# Antibody substitutions at the interface with a DUF1844 protein

The target is a bacterial DUF1844 domain-containing protein.

Target sequence: MLASAEEVGVSARPEISFNALVVSLATSAAVHLGDVVDSSSGKRQSPNIEAAGHMLDLLVVLADKTKGNLTPGEEVFLTRVLKELRMRYAEACNSGGSATP

Starting antibody Fv, numbered sequentially along each chain: VH: EVQLVESGAEVKKPGASVKVSCKASGYVFTLFPIHWVRQAPGQRLEWMGWISPIDDETKYSQKFQDRVTITRDTSASTAYMELSSLRSEDTAIYYCARAGSPYGAYYYGGPGSFIDYWGQGTLVTVSS VL: QSALTQPASVSGSPGQSITISCTGTSSDVRNLNYVSWFQQHPGKAPKLMLYDVSKRLSGVSSRFSGSKSGNTASLTISGLQAEDEADYYCSSPLSDGKYVFGGGTKLTVL

Here is the predicted structure of the unmutated complex.
Amino acid sequence: MLASAEEVGVSARPEISFNALVVSLATSAAVHLGDVVDSSSGKRQSPNIEAAGHMLDLLVVLADKTKGNLTPGEEVFLTRVLKELRMRYAEACNSGGSATP
Amino acid sequence: EVQLVESGAEVKKPGASVKVSCKASGYVFTLFPIHWVRQAPGQRLEWMGWISPIDDETKYSQKFQDRVTITRDTSASTAYMELSSLRSEDTAIYYCARAGSPYGAYYYGGPGSFIDYWGQGTLVTVSS
Amino acid sequence: QSALTQPASVSGSPGQSITISCTGTSSDVRNLNYVSWFQQHPGKAPKLMLYDVSKRLSGVSSRFSGSKSGNTASLTISGLQAEDEADYYCSSPLSDGKYVFGGGTKLTVL
């Protein structure tokens, strides 16, 4: 056993919900879009469009595989997150694509 | 770039309520917790509460829990803080602020709960 | 009444180093593993300088550093400059999912 939650100063692990899973995956996309401050390097990098798109594709797979098996609240949350991520992705693509005529 | 733009200054009488809005842009609003923090003139920062993206769960400071309501409208990328039964001691600048990581919601304000962007602040004056 | 205690004021001369302490007065402050530090100039919103004890944001001078030992987190400012004169706040999440700020420290540069 590595360190216990108490030894590293972390609360007991909460139960994992579907929305918590969505947050975990979507955070990776948000990092690649530059929405999360990069704590390890201290620098903000240009968006990594390819990686962000890959993470979006993973969420689409999740949406497909869970179709018909989500509570109304889970479905609303996933739909909302995907909509916002797609909008941010399109913005990132346009910024990179419009750099030169 | 991340921006949090708050509603304009308010003047209220004791016993009234105030609702301050905080419109966000430049990031995936729905994923990030929003904190509300106030500062009376010449006084320290006071944390009032926050709203989690997970089921819109809220946590409030014991001092404010009977009078504060924090909500959000994800379709408008806007968070709200309503404070009721106002007193003159509630005269303060009210800030919205976002958590620096969505993981703050995941751990109930633990890892990733640090605040990285602040609104410009809304002055609420309570006088008779 | 804050679970985090800071000295009310600290002062130093230009070029010196100063340290601002933030002491956890409750076991609920996550062992100070998630302490953040904010700088606030008069009339301005607070600005995040450090988080998770010692992690510095991009654009924050390396003159600002953080550490912890026992029940105390510390912000150290080396090579003190006039522009460093401000109020400084520590903060931490609590084990119950709430959040707290220290009482603040006024730094005066003599």
């Amino acid at each position: 056993m590595l360190a216990s939650a108490e030894e590293v100063g972390v609360s007991a692990r909460p139960e994992i919900s579907f929305n918590a899973l969505v947050v975990s995956l979507a955070t990776s996309a948000a990092v690649h879009l530059g929405d999360v401050v990069d704590s390890s390097s201290g620098k903000r990098q240009s968006p990594n469009i390819e990686a962000a798109g890959h993470m979006l594709d993973l969420l689409v797979v999740l949406a497909d595989k869970t179709k018909g098996n989500l509570t109304p609240g889970e479905e609303v949350f996933l739909t909302r997150v995907l909509k916002e991520l797609r909008m941010r992705y399109a913005e990132a693509c346009n910024s990179g694509g419009s750099a030169t005529p | 770039e991340v921006q949090l733009v708050e509603s304009g200054a308010e003047v209220k009488k004791p016993g009234a309520s105030v609702k301050v809005s905080c419109k966000a842009s430049g990031y995936v609003f729905t994923l990030f917790p929003i904190h509300w923090v106030r500062q009376a003139p010449g006084q320290r920062l006071e944390w009032m509460g926050w709203i989690s993206p997970i089921d819109d769960e809220t946590k409030y400071s014991q001092k404010f829990q009977d009078r504060v309501t924090i909500t959000r409208d994800t379709s408008a990328s806007t968070a709200y803080m309503e404070l009721s039964s106002l007193r003159s001691e509630d005269t303060a600048i009210y800030y919205c602020a976002r958590a620096g990581s969505p993981y703050g919601a995941y751990y109930y304000g633990g890892p990733g709960s640090f605040i990285d962007y602040w609104g410009q602040g809304t002055l609420v004056t309570v006088s008779s | 009444q804050s679970a985090l205690t800071q000295p009310a004021s600290v002062s130093g001369s230009p070029g010196q180093s100063i340290t601002i302490s933030c002491t956890g007065t409750s076991s609920d402050v996550r062992n100070l593993n998630y302490v953040s530090w904010f700088q606030q100039h008069p009339g301005k919103a607070p600005k995040l300088m450090l988080y998770d004890v010692s992690k510095r944001l991009s654009g924050v001078s390396s003159r600002f550093s953080g550490s912890k030992s026992g029940n105390t987190a510390s912000l150290t400012i080396s090579g003190l400059q006039a522009e460093d004169e401000a109020d400084y706040y520590c903060s931490s999440p609590l084990s119950d999912g709430k959040y707290v700020f220290g009482g603040g420290t006024k730094l005066t540069v003599l």

All structures and binding outcomes here come from computation, not from measurement.

## CDR-H1, CDR-H3 and neighbouring loops

Trial 1 makes heavy Asp116→Ser and light Tyr34→Trp on the starting design, the first template, and ranks about the same. Position 116 only grazes target Val37 either way, and tryptophan loses the tyrosine's faint contact with target Gly9 and Val10. The pose shifts, but neither position seems to contribute much here.

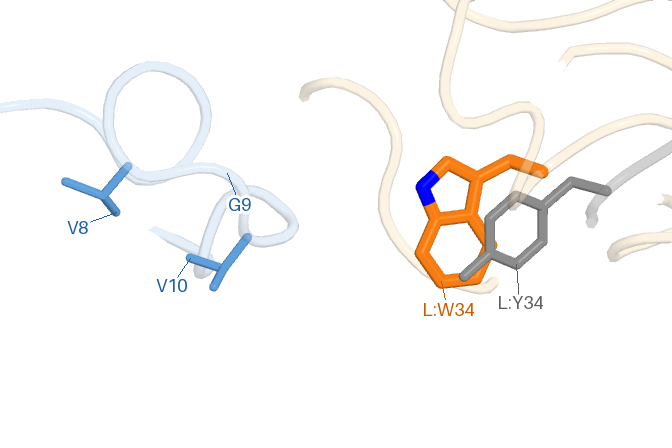
Light Tyr34→Trp with target Val8, Gly9 and Val10, showing the old side chain in gray, the new in orange and target residues in blue. Each close-up shows one of several predicted models, with close polar atoms joined by dashes; some don't hold up in repeat predictions, and the text doesn't count them.

Trial 2, heavy Val28→Leu with heavy Pro111→Leu, leaves predicted binding essentially unchanged. Leucine 28 keeps valine's backbone hydrogen bond to target Asp35 and its packing against Glu84, Leu85 and Arg88, and also reaches Ala30. Either aliphatic side chain appears to fit. Position 111 never settles against the target.

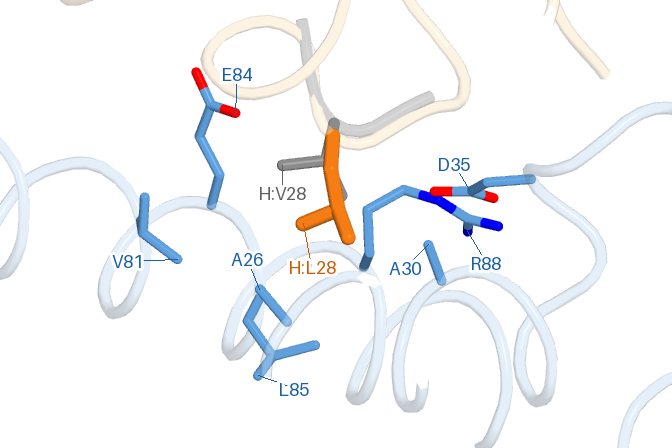
Heavy Val28→Leu with target Ala30, Asp35, Glu84, Leu85 and Arg88.

Trial 3 combines heavy Tyr27→Phe, Gly100→Asp and Pro111→Leu, and ranks worse. In the template, Tyr27 rests on target Asp35 and Gly100 brushes Val36 and Val37. The variant cannot be placed reliably on the target, so contacts cannot explain the loss.

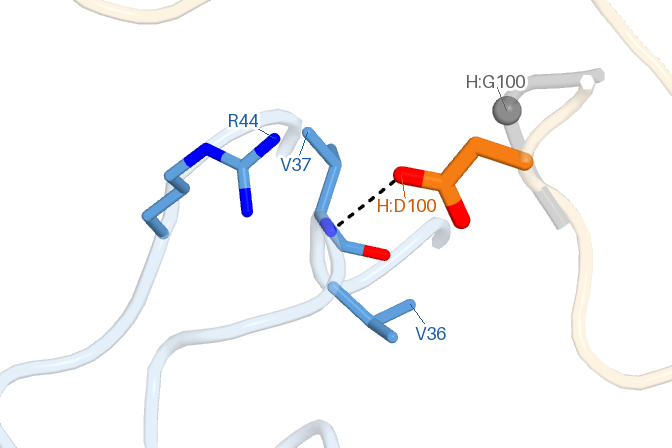
Heavy Gly100→Asp with target Val36, Val37 and Arg44.

With heavy Pro53→Leu and Tyr107→Thr, trial 4 ranks level with the template. Proline's faint contact with target Phe77 and tyrosine's packing on Pro14 both vanish. The pose shifts, and heavy Tyr108 meets target Ala20, perhaps compensating. The starting design remains the template.

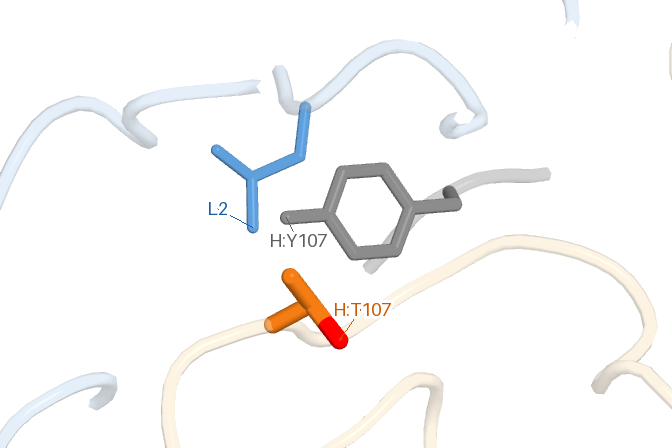
Heavy Tyr107→Thr with target Leu2, the old binder laid onto the new pose.

Trial 5 introduces heavy Tyr27→Phe, Thr30→Val and Tyr107→Met, giving a better predicted binder. Phe27 still packs on target Asp35, while Met107 lets go of Pro14. Val30 lacks threonine's side-chain hydrogen bond to target Glu84, but keeps the backbone bond and extends its packing from Phe77 to Val81 and Glu84. Replacing a hydroxyl with a methyl plausibly suits this partly hydrophobic helix face, though its effect is not isolated. All three substitutions enter the template.

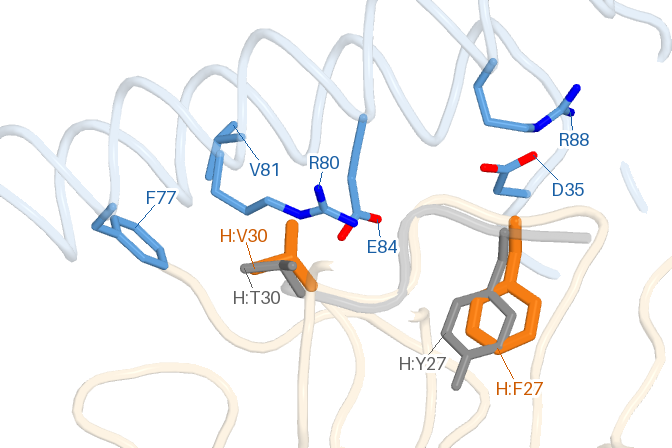
Heavy Thr30→Val and Tyr27→Phe with target Asp35, Phe77, Val81 and Glu84.

Heavy Leu31→Ser and Ser101→Leu make trial 6 a poorer predicted binder. Leu31 covers target Val23 and Ala26, whereas serine hydrogen-bonds to Thr27 in a shifted pose. Leu101 loses serine's slight contact with target Val36. The new polar bonds may not repay the lost hydrophobic packing.

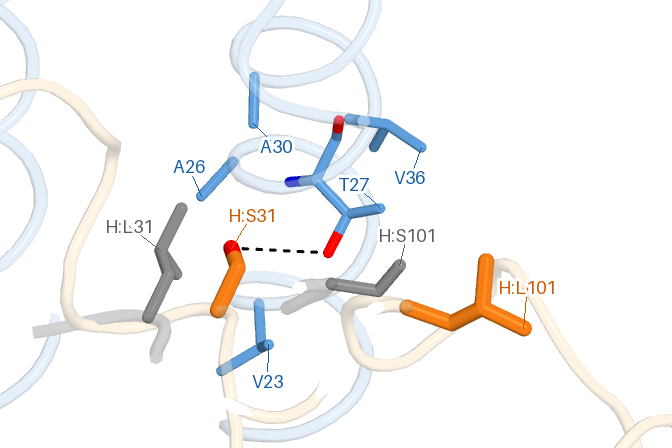
Heavy Leu31→Ser and Ser101→Leu with target Val23, Ala26, Thr27 and Val36.

## The heavy and light CDRs around the target's helices and loop

Trial 7 pairs heavy Ser52→Gly with light Ser58→Phe and is predicted to bind better. Position 52 has no lasting contact either way, and Phe58 keeps serine's backbone bond to target Gly42 and its packing on Lys43. Elsewhere, heavy Asp55 gains a hydrogen bond to target Asn19 and heavy Gly100 a backbone bond to Val37, while the light chain loses contacts with Asp38 and Ser39. The benefit may therefore be indirect. Both substitutions are carried forward.

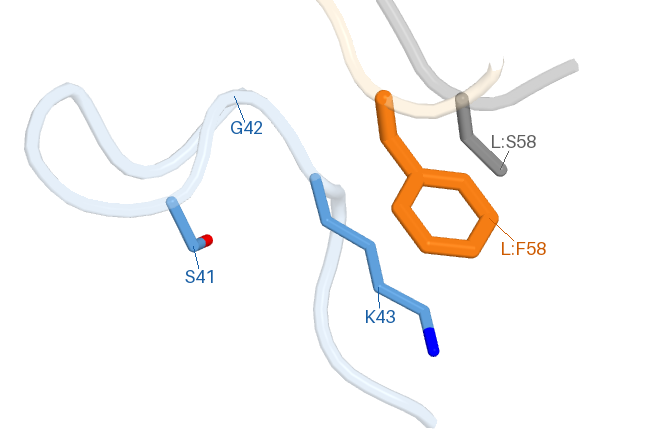
Light Ser58→Phe with target Ser41, Gly42 and Lys43.

Trial 8, heavy Phe29→Val with Ile54→Met, ranks worse. Methionine adds target Asn19 to isoleucine's contact with Ala20, but position 29 loses its backbone hydrogen bond to Glu84. A side chain can influence a backbone bond by shaping its loop, as the phenylalanine may do here.

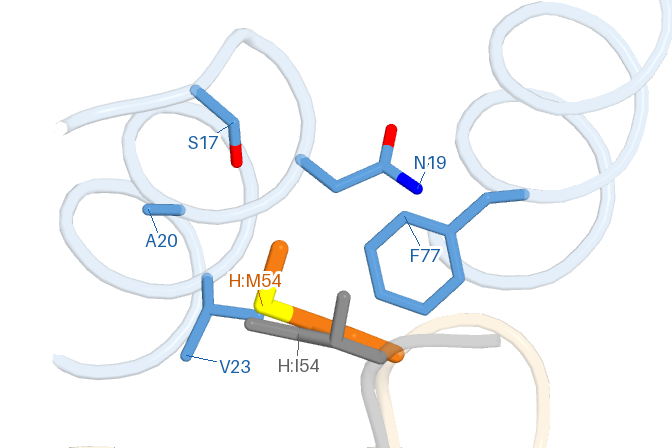
Heavy Ile54→Met with target Asn19, Ala20 and Val23.

In trial 9, heavy Phe29→Trp and Phe32→His are predicted to bind far worse. Trp29 keeps the backbone bond to target Glu84 and adds a side-chain bond and packing. His32, however, only skims target Val36, where phenylalanine packs against Asp35 and Val36. The backbone bonds from heavy Val28 to target Asp35 and heavy Gly100 to target Val37 also disappear. The smaller, more polar ring may loosen the hold on this loop.

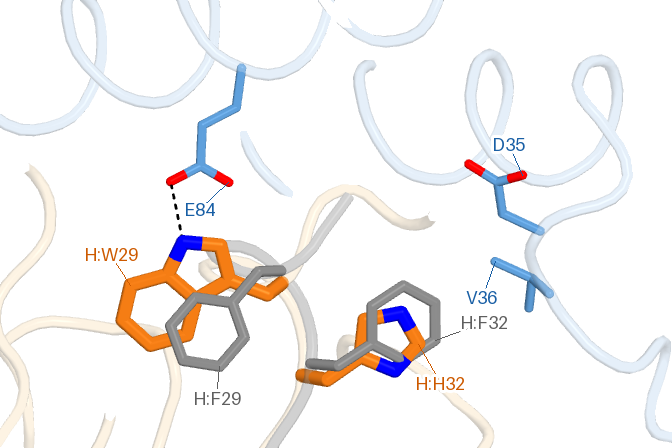
Heavy Phe29→Trp and Phe32→His with target Asp35, Val36 and Glu84.

Trial 10 tries heavy Val28→Phe and light Arg30→Asn, and is a poorer predicted binder. Like leucine earlier, Phe28 reaches target Ala30, but it gives up Arg88. Asn30 loses arginine's hydrogen bond to the target Gly9 backbone and its packing on Gly9 and Val10. Either the bulky ring or the shortened reach could be responsible.

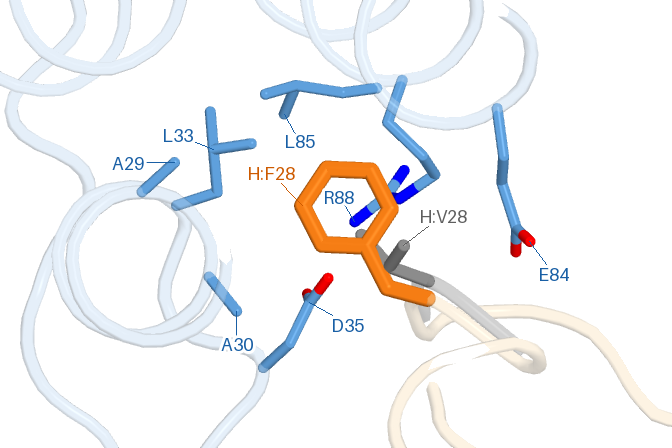
Heavy Val28→Phe with target Ala30, Asp35, Glu84, Leu85 and Arg88.

Trial 11 makes heavy Glu57→Lys and Gly100→Asp, and ranks far better. Position 57 stays clear of the target, though its charge reverses. Glycine 100 offers only a backbone bond to target Val37, while aspartate packs against Val36 and Val37 and hydrogen-bonds to the Val37 backbone. Carboxylates suit exposed backbone amides well.

The pose also shifts. Heavy Val2 meets target Arg44, heavy Gly26 bonds to Arg88 and heavy Ile54 packs on Phe77, while heavy Phe29 and Val30 release their backbone bonds to target Glu84. Asp100 also appeared in the worse-ranking trial 3, so any benefit seems to depend on its surroundings. Both substitutions join the template.

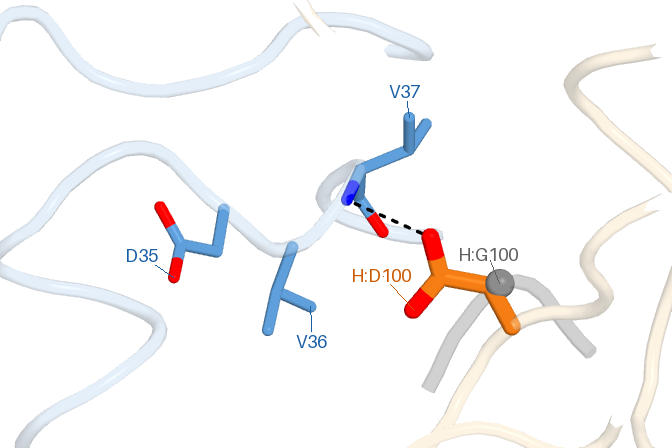
Heavy Gly100→Asp with target Asp35, Val36 and Val37.

## The light framework and the CDR loops

Light Arg30→Leu, Tyr51→Asn and Ser95→Ala give a far poorer predicted binder in trial 12. Positions 30 and 95 lack stable contacts in both template and variant. Framework Tyr51, by contrast, packs on target Ser39 and Gly42 and hydrogen-bonds to their backbones. Asparagine does neither, probably because it is too short, making this the likeliest cause.

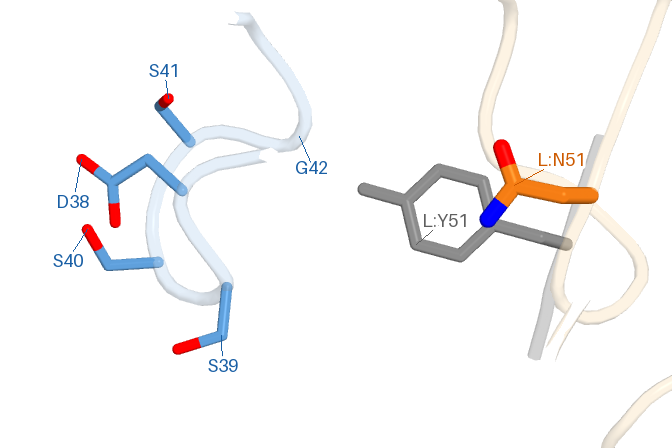
Light Tyr51→Asn with target Asp38, Ser39, Ser40, Ser41 and Gly42.

Trial 13 combines heavy Gly26→Pro, heavy Phe114→Trp and light Tyr51→Gln, and ranks far worse. Pro26 loses glycine's backbone bond to target Arg88, and Trp114 lies on Ser39 instead of Val37. Glutamine, although longer than asparagine, also replaces none of the Tyr51 contacts. Each change could contribute.

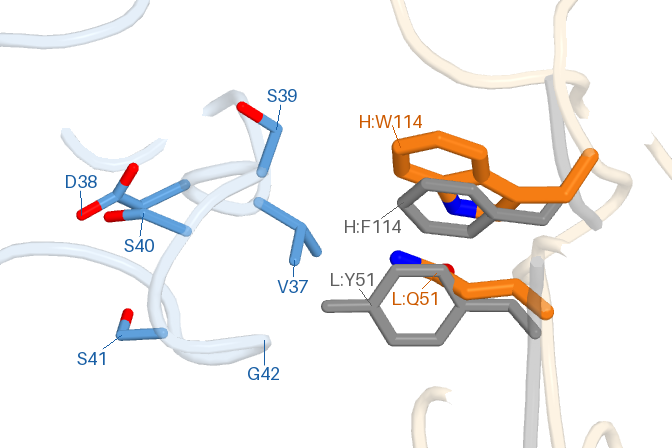
Light Tyr51→Gln and heavy Phe114→Trp with target Val37, Ser39 and Gly42.

Trial 14, heavy Gly26→Ala with Tyr103→Asn, is predicted to bind far worse. Alanine, like proline, loses the bond to target Arg88, suggesting that it needs glycine's backbone freedom. Tyr103 spans target Val23, Ser24 and Thr27, whereas in the shifted pose Asn103 leaves that helix and makes a backbone bond to Val37.

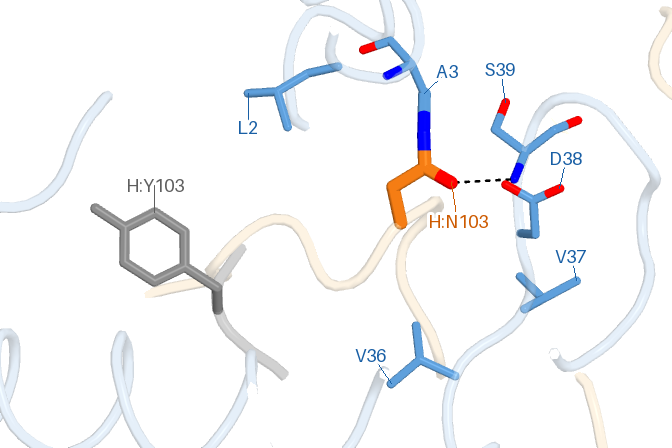
Heavy Tyr103→Asn with target Val36, Val37, Asp38 and Ser39, the old binder laid onto the new pose.

With heavy Asp116→Tyr, heavy Tyr117→Ser and light Asn31→Val, trial 15 ranks far worse. Local contacts explain little: Tyr116 keeps target Val37 and adds Arg44, Ser117 still bonds to Arg44, and light position 31 stays unengaged. The pose moves, however, and heavy Ile54 loses target Phe77, Arg80 and Val81, which may be the cost.

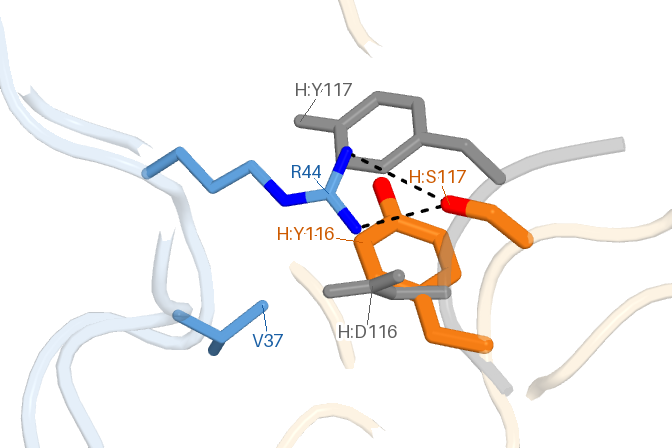
Heavy Asp116→Tyr and Tyr117→Ser with target Val37 and Arg44.

Trial 16 introduces heavy Asp100→Asn, light Tyr51→Phe and light Leu57→Tyr, and is a far poorer predicted binder. Asn100 retains target Val37 but loses Val36, and Tyr57 packs on Val37, which leucine only brushes. Phe51 keeps its packing on target Ser39 and Gly42 but, without a hydroxyl, loses the hydrogen bonds. The pose shifts too. Aspartate's charge, tyrosine's hydroxyl or both may matter.

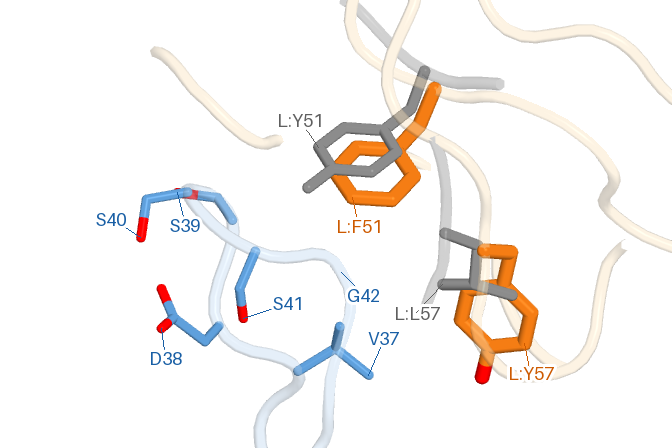
Light Tyr51→Phe and Leu57→Tyr with target Val37, Ser39 and Gly42.

Trial 17 restores starting residues through heavy Phe27→Tyr, heavy Asp100→Gly and light Phe58→Ser, and is predicted to bind far worse. Positions 27 and 58 keep their contacts, but Gly100 merely grazes target Val36 and Val37. The pose shifts, restoring the CDR-H1 backbone bonds to target Glu84 and parting heavy Ile54 from Arg80 and Val81. This is consistent with Asp100 supporting the template's pose, without proving it.

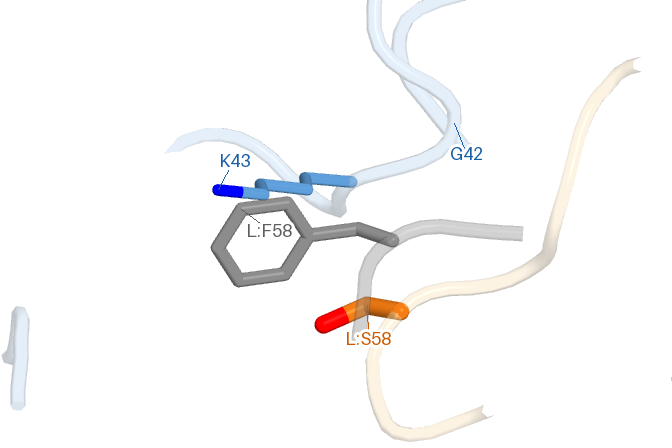
Light Phe58→Ser with target Gly42 and Lys43.

## The whole interface

The best design is that of trial 11, which ranks far better than the start and has a confidently predicted interface. It carries heavy Tyr27→Phe, Thr30→Val, Ser52→Gly, Glu57→Lys, Gly100→Asp and Tyr107→Met, plus light Ser58→Phe.

Final sequence: VH: EVQLVESGAEVKKPGASVKVSCKASGFVFVLFPIHWVRQAPGQRLEWMGWIGPIDDKTKYSQKFQDRVTITRDTSASTAYMELSSLRSEDTAIYYCARADSPYGAYMYGGPGSFIDYWGQGTLVTVSS VL: QSALTQPASVSGSPGQSITISCTGTSSDVRNLNYVSWFQQHPGKAPKLMLYDVSKRLFGVSSRFSGSKSGNTASLTISGLQAEDEADYYCSSPLSDGKYVFGGGTKLTVL

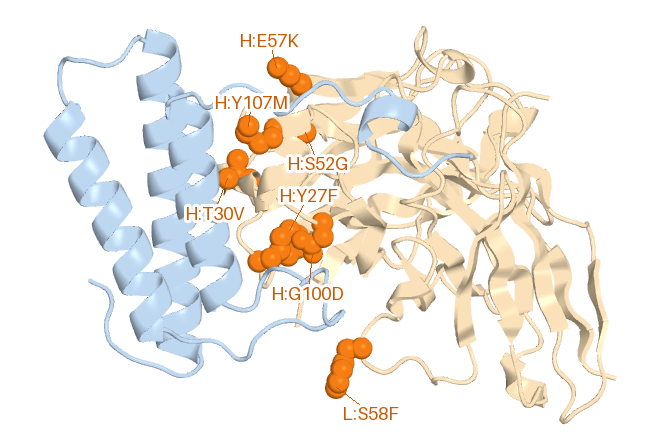
The final complex, with the target pale blue, the binder pale orange and side chains that differ from the start as orange spheres.

The predictions favor a close hold on the target loop from Asp35 to Arg44. That means phenylalanines at heavy 32 and 114 against its valines, aspartate at heavy 100 in this setting, and tyrosine at light 51 for both ring packing and hydrogen bonds.

On the target's helices, they favor largely hydrophobic packing from heavy Val28, Val30, Leu31, Ile54 and Tyr103, with flexible Gly26 beside target Arg88.

They disfavor designs that put small polar residues at heavy 31 or 103, histidine at heavy 32 or an aromatic ring at heavy 28, or that replace heavy Gly26, heavy Phe29 or light Tyr51. Because substitutions always came in groups, these preferences are inferences, and an extra hydrogen bond alone is a poor guide to better predicted binding.